The target is ATE68_15480, a UPF0311 family protein from Pseudomonadota, and the sequence here may be just one domain of it. Its site combines a helical segment with neighboring strands and loops. The binder is an antibody Fv. All structures and outcomes below are computed, and none is measured.

Target: MHLEPLLRMRVDLGNRYPIGPIPKGRRNVWQLGGGTVEGPRIKGTVAPVGGEFELIDQEGVFHIDVRLVIVTHDMANIFVQYFGVANTTPQAAAKYKAGETVDFGETYFATQPRFETSHARYSWLNHVMAVAEGRGDGRAVEYLMYQCVPDQSIGLARADSVFRFDG

Starting Fv: VH: EVQLVQSGAEVKKPGASVKVSCKASGFLFYNGKFHWVRQRPGQGLEWIGWIDIDDGETMFDPKFQGKARITVDASISTAYLELSRLRSDDTAVYYCSRAGFLYWGQGTLVTVSS VL: AVVMTQTPLSLPVTLGQPASISCKSSQSLLDTGGLIYLNWFQQRPGQSPKRLIYLASLLSSGVPDRFSGSGSGTDFTLKISRVEAEDLGVYYCWQELGDLATFGQGTKLEIK

A model of the two together, with the target as the first chain:
Amino acid sequence: MHLEPLLRMRVDLGNRYPIGPIPKGRRNVWQLGGGTVEGPRIKGTVAPVGGEFELIDQEGVFHIDVRLVIVTHDMANIFVQYFGVANTTPQAAAKYKAGETVDFGETYFATQPRFETSHARYSWLNHVMAVAEGRGDGRAVEYLMYQCVPDQSIGLARADSVFRFDG
Amino acid sequence: EVQLVQSGAEVKKPGASVKVSCKASGFLFYNGKFHWVRQRPGQGLEWIGWIDIDDGETMFDPKFQGKARITVDASISTAYLELSRLRSDDTAVYYCSRAGFLYWGQGTLVTVSS
Amino acid sequence: AVVMTQTPLSLPVTLGQPASISCKSSQSLLDTGGLIYLNWFQQRPGQSPKRLIYLASLLSSGVPDRFSGSGSGTDFTLKISRVEAEDLGVYYCWQELGDLATFGQGTKLEIK
């Protein structure tokens, strides 16, 4: 299996509604303020609807839970849900507070997006598994999303070469 | 685009109060602190204090405690600095700042003279 | 309270040459998370301050890489590798250990 570029998405955050401390950690609900989408097969905007249902667990790990709509340049609606995990470091937290960008790869920041649409041009998205990496400055998040694509080689050889459990 | 736009210059007499505004435009008014800083004529920068947008908590340099008040009105994305019992040595340019001092307002001249 | 002392207070320079400004704190600025909240600002005549350096050594977005910050504990340095005419003005260090903050007195960078 390998990854192929699917799209680049910027999501602008809107209002924050702090729920505060709960047994699982700390909950924040964010309104989304819009955004942009660019890719080889998908181009459009993020609608100013949906939300991020952020949970910061007891260990300080961010659990990402987003629902949004992409509106394509040709007027298709694509519903997107993604879950993810983002770690932070004291330096990354300080960079966010300083209004600076924590760039791709400075911390662990990965998501698992899924797509739903009835538009014939984009219906192939219903059957795609994707992963993404993110960067942001605390007010917007940019994602690079990748499609999971099966290799054309025979799977037995990959299992033997990749999954080796010696002691 | 992120901007911090401050209210216009003020002229006050000793003993009066002044209220300076700082409106955040293009920048969503969520998370973090609003800082206020002043600069008296020919002098360096002086930190006055901050307000935390999340809970309204404030902190002040001790020399401004009881003299300065910092508030916010989230409905119009605006922070305020109020100074009471003005003296001539309160004549200064007053700045607001945000995002770890990445964004600064244009400054507001407050002149206190009899 | 943390006292921030800058030296020199006035620094005559020649364009194209390096410049160095010192900032010393009355106590260690290392926080419990291992970070140093020490900033450097530039203020040109008639303008608002501009942040150059944050976290003692990180360059703010849009700031030329001829600026650099270094130091630890109580001693900090701002360096300009080659002074340009646009660099003239007053430079401030700033600390925010805990919830309180303090500026240094400023260093005026001016032509010899």
């Amino acid at each position: 299996m390998h990854l192929e570029p699917l799209l680049r998405m910027r999501v602008d955050l809107g209002n924050r509604y702090p729920i505060g401390p709960i047994p699982k950690g700390r909950r924040n609900v964010w309104q989304l303020g819009g955004g942009t989408v660019e890719g080889p097969r998908i181009k459009g905007t993020v609608a100013p609807v949906g939300g991020e249902f952020e949970l910061i667990d007891q260990e300080g790990v961010f659990h990402i839970d987003v629902r949004l709509v992409i509106v394509t340049h040709d007027m298709a609606n694509i519903f997107v849900q993604y879950f993810g995990v983002a770690n932070t470091t004291p330096q990354a937290a300080a960079k966010y507070k300083a209004g600076e960008t924590v760039d791709f790869g400075e911390t662990y920041f990965a998501t698992q997006p899924r797509f739903e649409t009835s538009h014939a041009r984009y219906s192939w998205l219903n059957h795609v598994m994707a992963v993404a990496e993110g960067r942001g400055d605390g007010r917007a998040v940019e994602y690079l999303m990748y499609q999971c694509v099966p290799d054309q080689s025979i799977g037995l050889a990959r299992a033997d070469s990749v999954f080796r459990f010696d002691g | 685009e992120v901007q911090l736009v401050q209210s216009g210059a003020e002229v006050k007499k000793p003993g009066a109060s002044v209220k300076v505004s700082c409106k955040a435009s293009g920048f969503l008014f969520y998370n973090g602190k609003f800082h206020w800083v002043r600069q008296r004529p020919g002098q360096g920068l002086e930190w006055i204090g901050w307000i935390d947008i999340d809970d309204g908590e404030t902190m002040f340099d001790p020399k401004f405690q009881g003299k300065a008040r910092i508030t916010v009105d989230a409905s119009i994305s605006t922070a305020y600095l109020e100074l009471s019992r003005l003296r001539s040595d309160d004549t200064a340019v007053y700045y607001c700042s945000r995002a770890g001092f990445l964004y600064w307002g244009q400054g507001t001249l407050v002149t206190v003279s009899s | 309270a943390v006292v921030m002392t800058q030296t020199p207070l006035s620094l005559p320079v020649t364009l194209g040459q390096p410049a160095s400004i010192s900032c010393k704190s009355s106590q260690s600025l290392l926080d419990t998370g291992g970070l140093i909240y020490l900033n450097w600002f530039q203020q040109r005549p008639g303008q608002s301050p501009k942040r150059l350096i944050y976290l003692a050594s990180l360059l703010s977005s849009g700031v030329p890489d001829r600026f650099s910050g270094s130091g630890s504990g109580t001693d900090f340095t701002l360096k300009i590798s080659r002074v340009e005419a646009e660099d003239l003005g007053v430079y401030y260090c700033w600390q925010e250990l805990g919830d309180l903050a303090t500026f240094g007195q400023g260093t005026k960078l001016e032509i010899k």

Numbering runs sequentially along each chain, without an antibody scheme. Binder residues carry VH or VL, and unprefixed residues are the target's. The helical segment lies within P90 to A98, followed by loop residues G99 and E100. Nearby are strand residues G14, N15, R16, R26 and W30, and the loop bearing R139. Each variant is built from and compared with the incumbent, the best design so far.

Is combining VH Y30->Q, VH D54->N, VL L35->P and VL S60->A an upgrade? No, a predicted downgrade. In CDR-H2, VH D54 forms a salt bridge with R16, which neutral asparagine reduces to a hydrogen bond. In CDR-H1, VH Y30 rests against N15, whereas glutamine only grazes it. The CDR-L1 proline keeps P90 but trades Q91 for A94, and VL position 60 stays marginal. Lost charge pairing and packing may both contribute.

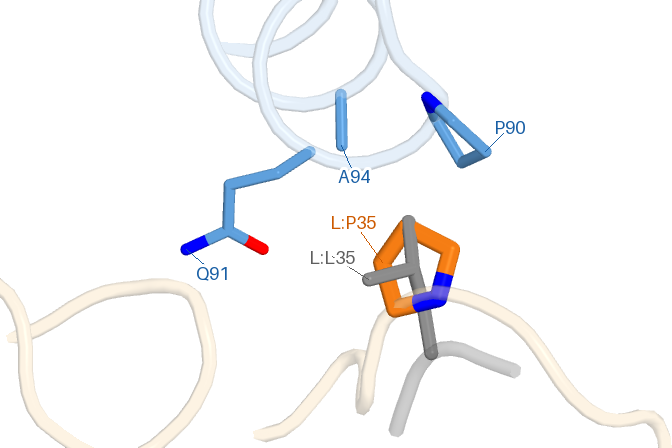
VL L35->P beside P90, Q91 and A94, with the old side chain gray, the new one orange and target residues blue. Throughout, dashed lines are the polar contacts of just the one model drawn; the text counts only contacts that most of the models share.

How do VH D54->E, VH A99->N, VL L59->R and VL D99->G together classify for predicted affinity: enhancing, neutral or detrimental? Neutral, so the incumbent stays. The glutamate loses the R16 salt bridge and only brushes R26. In CDR-H3, asparagine settles against G99, which alanine hardly reaches. Neither VL position has a lasting target contact, so modest gains and losses may cancel.

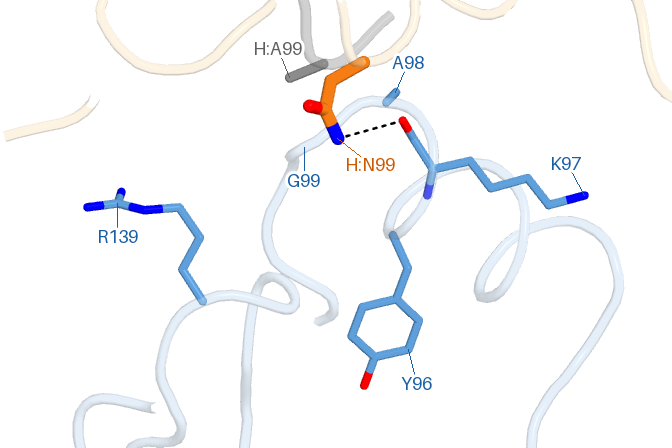
VH A99->N with Y96, K97, A98, G99 and R139.

Do VH F27->Q, VH D54->V and VL Y54->N reduce predicted affinity? Yes, sharply, and the variant cannot be placed reliably on the target. In the incumbent, VH F27 in CDR-H1 lies against R139, VH D54 pairs with R16, and framework residue VL Y54 covers K95, A98 and E100. Removing two aromatic surfaces and a charge at once could explain the result.

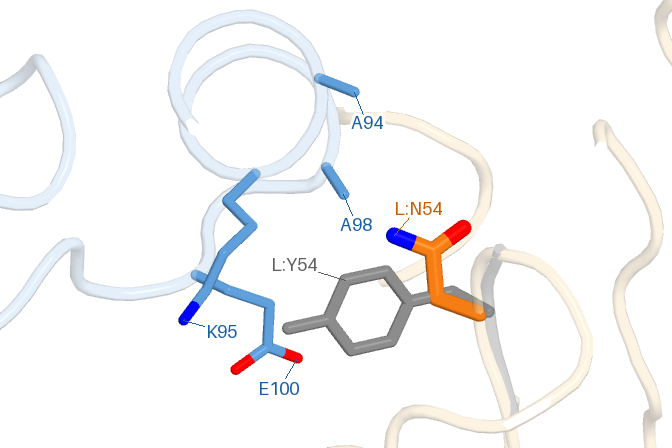
VL Y54->N superposed on the incumbent's pose, near A94, K95, A98 and E100.

Is VL Y37->T with VL Y54->H an upgrade? No, a large predicted downgrade, with no dependable binding geometry. VL Y37 in CDR-L1 leans on A94, and VL Y54 spans the end of the same helix. Both replacements are smaller and probably cover this surface less well, though their effects cannot be separated.

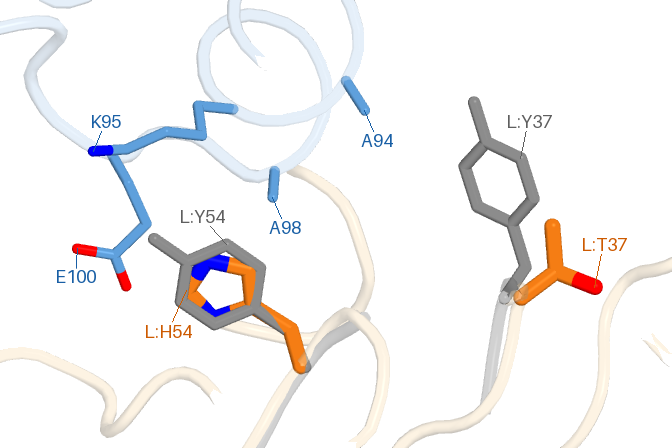
VL Y54->H and VL Y37->T superposed on the incumbent's pose, near A94, K95, A98 and E100.

Are VH L102->K and VL L35->I expected to be enhancing, neutral or detrimental? Enhancing, and this variant becomes the incumbent. VH L102 in CDR-H3 merely rests on G99. Lysine keeps that contact, hydrogen-bonds to the G99 backbone and forms a salt bridge with E100, as suits a flexible cation facing an acidic loop. Isoleucine preserves the contacts with P90 and Q91, while VH Y30 slips off N15. The lysine is the likelier source of the gain, but it is not tested alone.

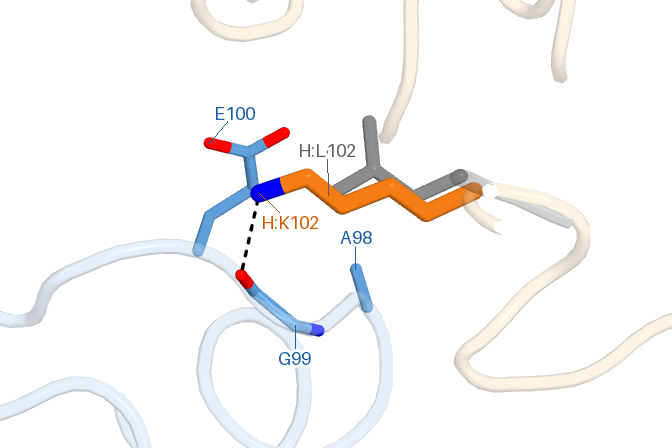
VH L102->K with A98, G99 and E100.

Do VH G26->D, VH K102->R and VL L55->R weaken modelled binding? Yes, greatly, leaving the pose uncertain. VH G26 in CDR-H1 has no stable contact, although replacing glycine can strain a loop. VH position 102 stays positive. In CDR-L2, VL L55 sits against A94, and a long charged side chain may be ill suited to that small nonpolar patch.

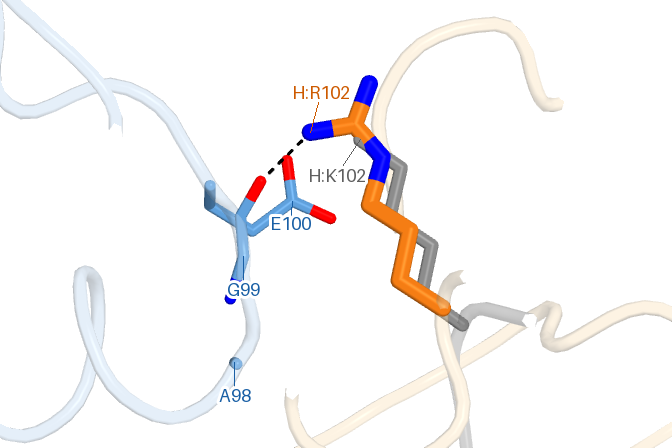
VH K102->R with A98, G99 and E100.

Is VL I35->R with VL Y37->F an upgrade? No, the prediction is a downgrade. Arginine stays against P90 and hydrogen-bonds to its backbone, but gives up Q91. Phenylalanine, lacking tyrosine's hydroxyl, scarcely reaches A94. VH Y30 regains N15, yet the new contacts apparently do not repay the looser fit along the helix.

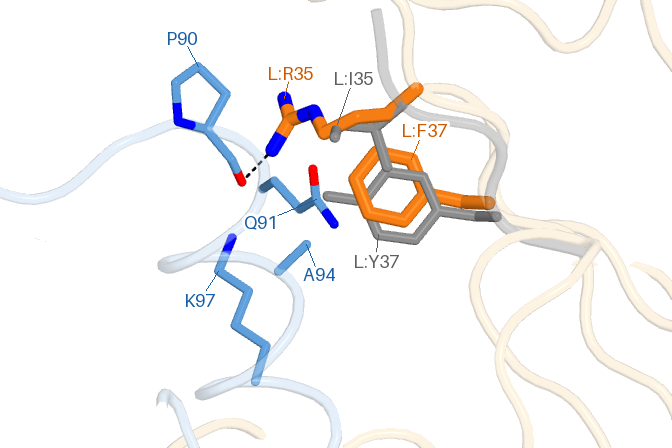
VL I35->R and VL Y37->F with P90, Q91, A94 and K97.

Where do VH Y30->I, VH A99->D, VH G100->F and VL L55->Q fall for predicted affinity: enhancing, neutral or detrimental? Strongly detrimental, and no trustworthy pose emerges. In the incumbent, VH Y30 has no persistent contact, while VH A99 and VH G100 in CDR-H3 skim K97 and A98. A rigid ring replacing glycine might crowd that spot, and glutamine makes the partner of A94 polar. No single substitution can be blamed.

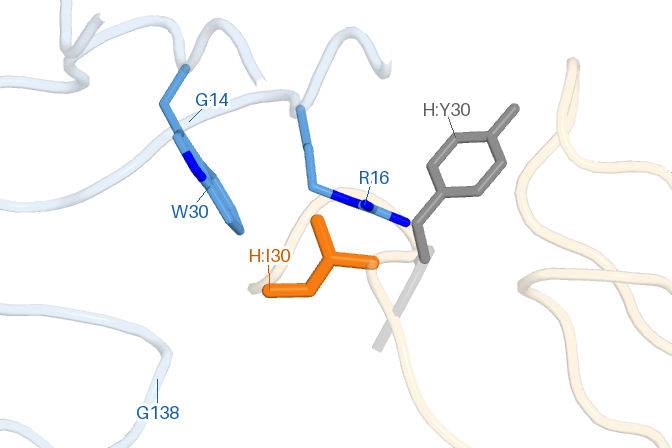
VH Y30->I superposed on the incumbent's pose, near G14, R16, W30 and G138.

Do VH F29->N, VH A99->D and VL S60->T reduce predicted affinity? No, they raise it, and all three are carried forward. The aspartate lies against G99 and forms a salt bridge with R139, which alanine cannot do. It also appears in the preceding variant, so its company evidently matters. In CDR-H1, asparagine lightly touches N15, R16, W30, G138 and R139, where phenylalanine has no regular partner. The CDR-L2 threonine, like serine, just grazes E100. The new charge pair is a plausible cause.

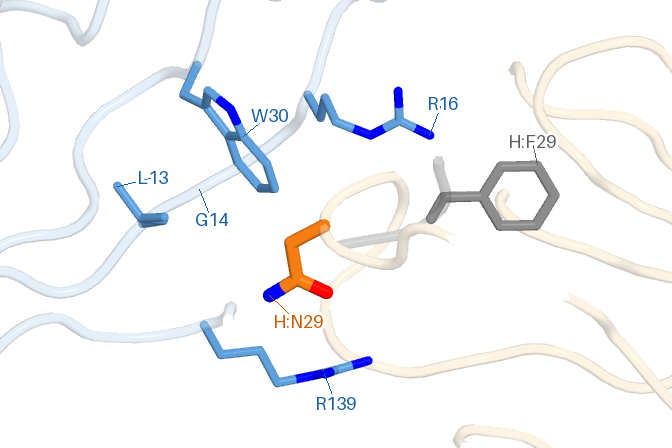
VH F29->N with L13, G14, R16, W30 and R139, the earlier binder superposed on the variant's pose.

Is the set VH L28->R, VH N29->Y, VH K102->R and VL L55->I an upgrade? No, a computed downgrade. VH L28 in CDR-H1 makes no steady contact in the incumbent, and arginine there brings a positive charge against R139. Tyrosine exchanges asparagine's light, scattered contacts for packing with N15. VH R102 retains the G99 hydrogen bond and E100 salt bridge, and isoleucine still meets A94. Repulsion from R139 is therefore a reasonable suspect.

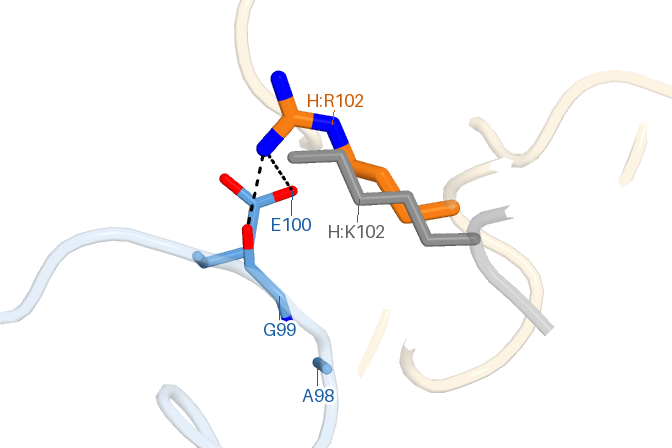
VH K102->R with A98, G99 and E100.

Are VH I53->E, VL Y54->R and VL L55->F predicted to be enhancing, neutral or detrimental? Highly detrimental, with the binding mode unresolved. VH I53 in CDR-H2 does not engage the target, so a charge there might act through the antibody's own structure. Arginine replaces the ring covering K95, A98 and E100, and could be repelled by K95. Phenylalanine may be too bulky beside A94.

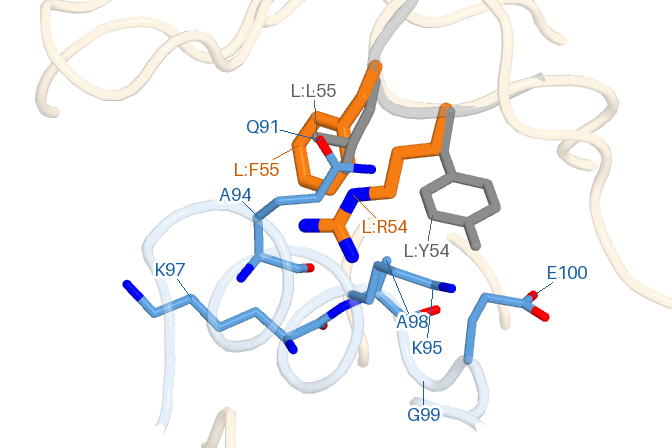
VL Y54->R and VL L55->F superposed on the incumbent's pose, with Q91, A94, K95 and K97 through E100.

Do VH N31->D and VH R98->K lower the expected affinity? No, they leave it about the same, and neither is kept. In CDR-H1, VH N31 only brushes R16, while aspartate lies against K97 without forming a salt bridge. In CDR-H3, lysine comes near the like-charged R139, where arginine has no stable contact. A small gain may offset a small penalty.

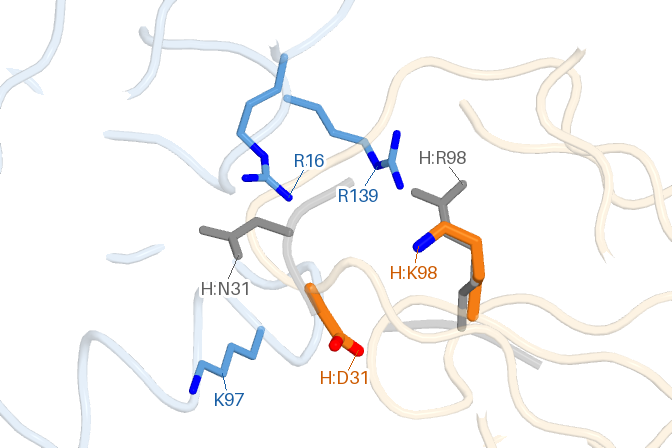
VH N31->D and VH R98->K with R16, K97 and R139.

Is combining VH G32->S, VH K33->N, VH D54->E and VH G100->L an upgrade? Yes, a predicted upgrade, and all four enter the incumbent. The longer glutamate bridges both R16 and R26, where aspartate reaches only R16. It forms neither bridge in the second variant, so the effect seems to depend on its surroundings. Leucine keeps glycine's backbone hydrogen bond with K97 and adds packing against K97 and A98, perhaps fitting more easily than the earlier phenylalanine.

In CDR-H1, the serine skims K97 and VH position 33 remains out of contact. That loop also engages more closely: VH F27 gains a backbone hydrogen bond with R139, VH N29 presses against R139, and VH Y30 bonds to the R16 backbone. The credit belongs to the set.

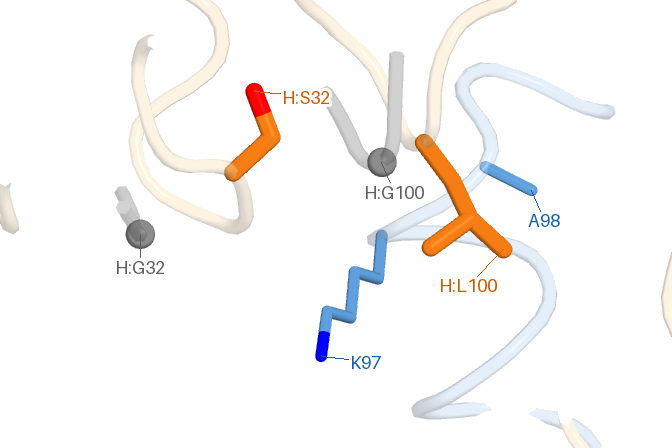
VH G100->L and VH G32->S with K97 and A98.

Is the modelled effect of VH N29->T with VL L58->Y enhancing, neutral or detrimental? Detrimental. Threonine stays against R139 but loses asparagine's hydrogen bond to the Y96 backbone. VH Y30 also loses its bond to R16, and VH N31 its contact with Y96. In CDR-L2, tyrosine exchanges leucine's packing against K95 for a hydrogen bond to Q91. The asparagine may help hold CDR-H1 in place, though the VL change could also matter.

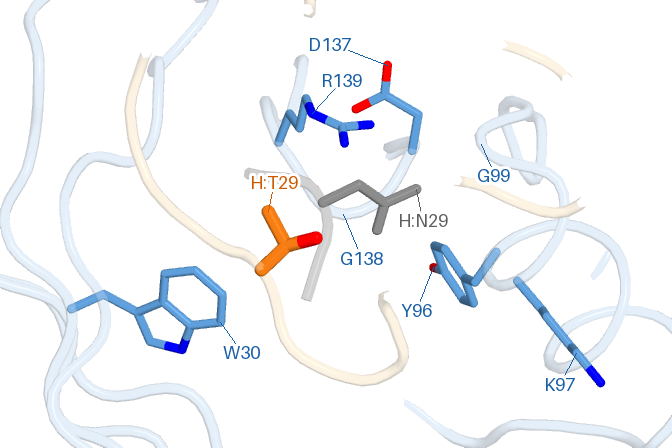
VH N29->T with W30, Y96, K97, G99 and D137 through R139.

Do VH F27->W, VH K102->I and VL Y54->W reduce predicted affinity? Yes, severely, and the model settles on no credible pose. VH F27 now fits against G14 and N15, and VL Y54 against K95, A98 and E100, so tryptophan may be oversized at either place. Isoleucine cannot reproduce lysine's salt bridge with E100 or its side-chain hydrogen bonding.

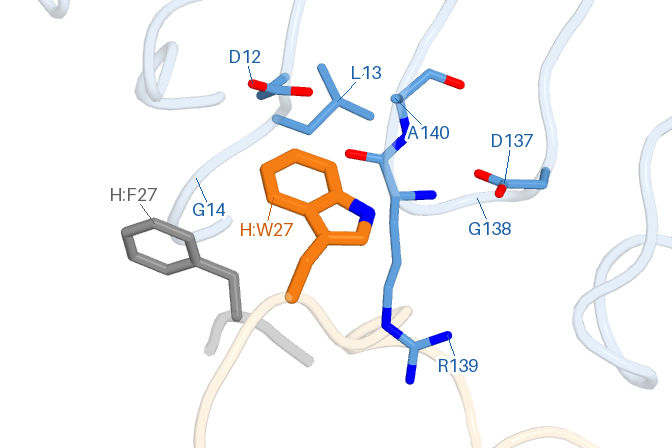
VH F27->W superposed on the incumbent's pose, near D12 through G14 and D137 through A140.

The best design is the thirteenth variant, predicted to bind far better than the start, with a confidently modelled interface. It carries VH F29->N, VH G32->S, VH K33->N, VH D54->E, VH A99->D, VH G100->L, VH L102->K, VL L35->I and VL S60->T.

Final Fv: VH: EVQLVQSGAEVKKPGASVKVSCKASGFLNYNSNFHWVRQRPGQGLEWIGWIDIEDGETMFDPKFQGKARITVDASISTAYLELSRLRSDDTAVYYCSRDLFKYWGQGTLVTVSS VL: AVVMTQTPLSLPVTLGQPASISCKSSQSLLDTGGIIYLNWFQQRPGQSPKRLIYLASLLTSGVPDRFSGSGSGTDFTLKISRVEAEDLGVYYCWQELGDLATFGQGTKLEIK

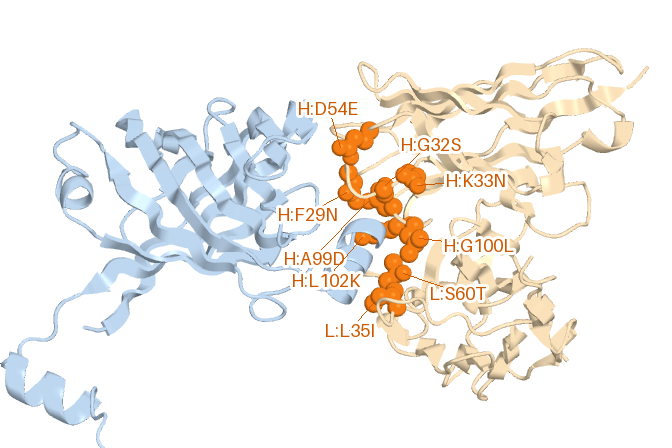
The whole final complex, with the target pale blue, the binder pale orange and side chains that differ from the start as orange spheres.

The predictions favor complementary charges around a closely covered helix. Acidic VH E54 meets R16 and R26, and VH D99 meets R139. Basic VH K102 and VL R51 pair with E100, which VL S61 also hydrogen-bonds, while VL E96 pairs with K97. Along the helix, they favor aliphatic side chains at VL 35, 55 and 58 and VH 100, with tyrosines at VL 37 and 54. In CDR-H1, aromatic VH F27 and VH Y30 cover the strand from G14 to R16, and VH N29 supplies an amide for the Y96 backbone.

The predictions argue against extra positive charge near R139, removing the acid at VH 54, and replacing VL Y54 or VL L55. Every variant altering VL Y54 fares far worse, whether the replacement is smaller, larger or charged. Since substitutions always come in groups, these preferences are inferences about each position.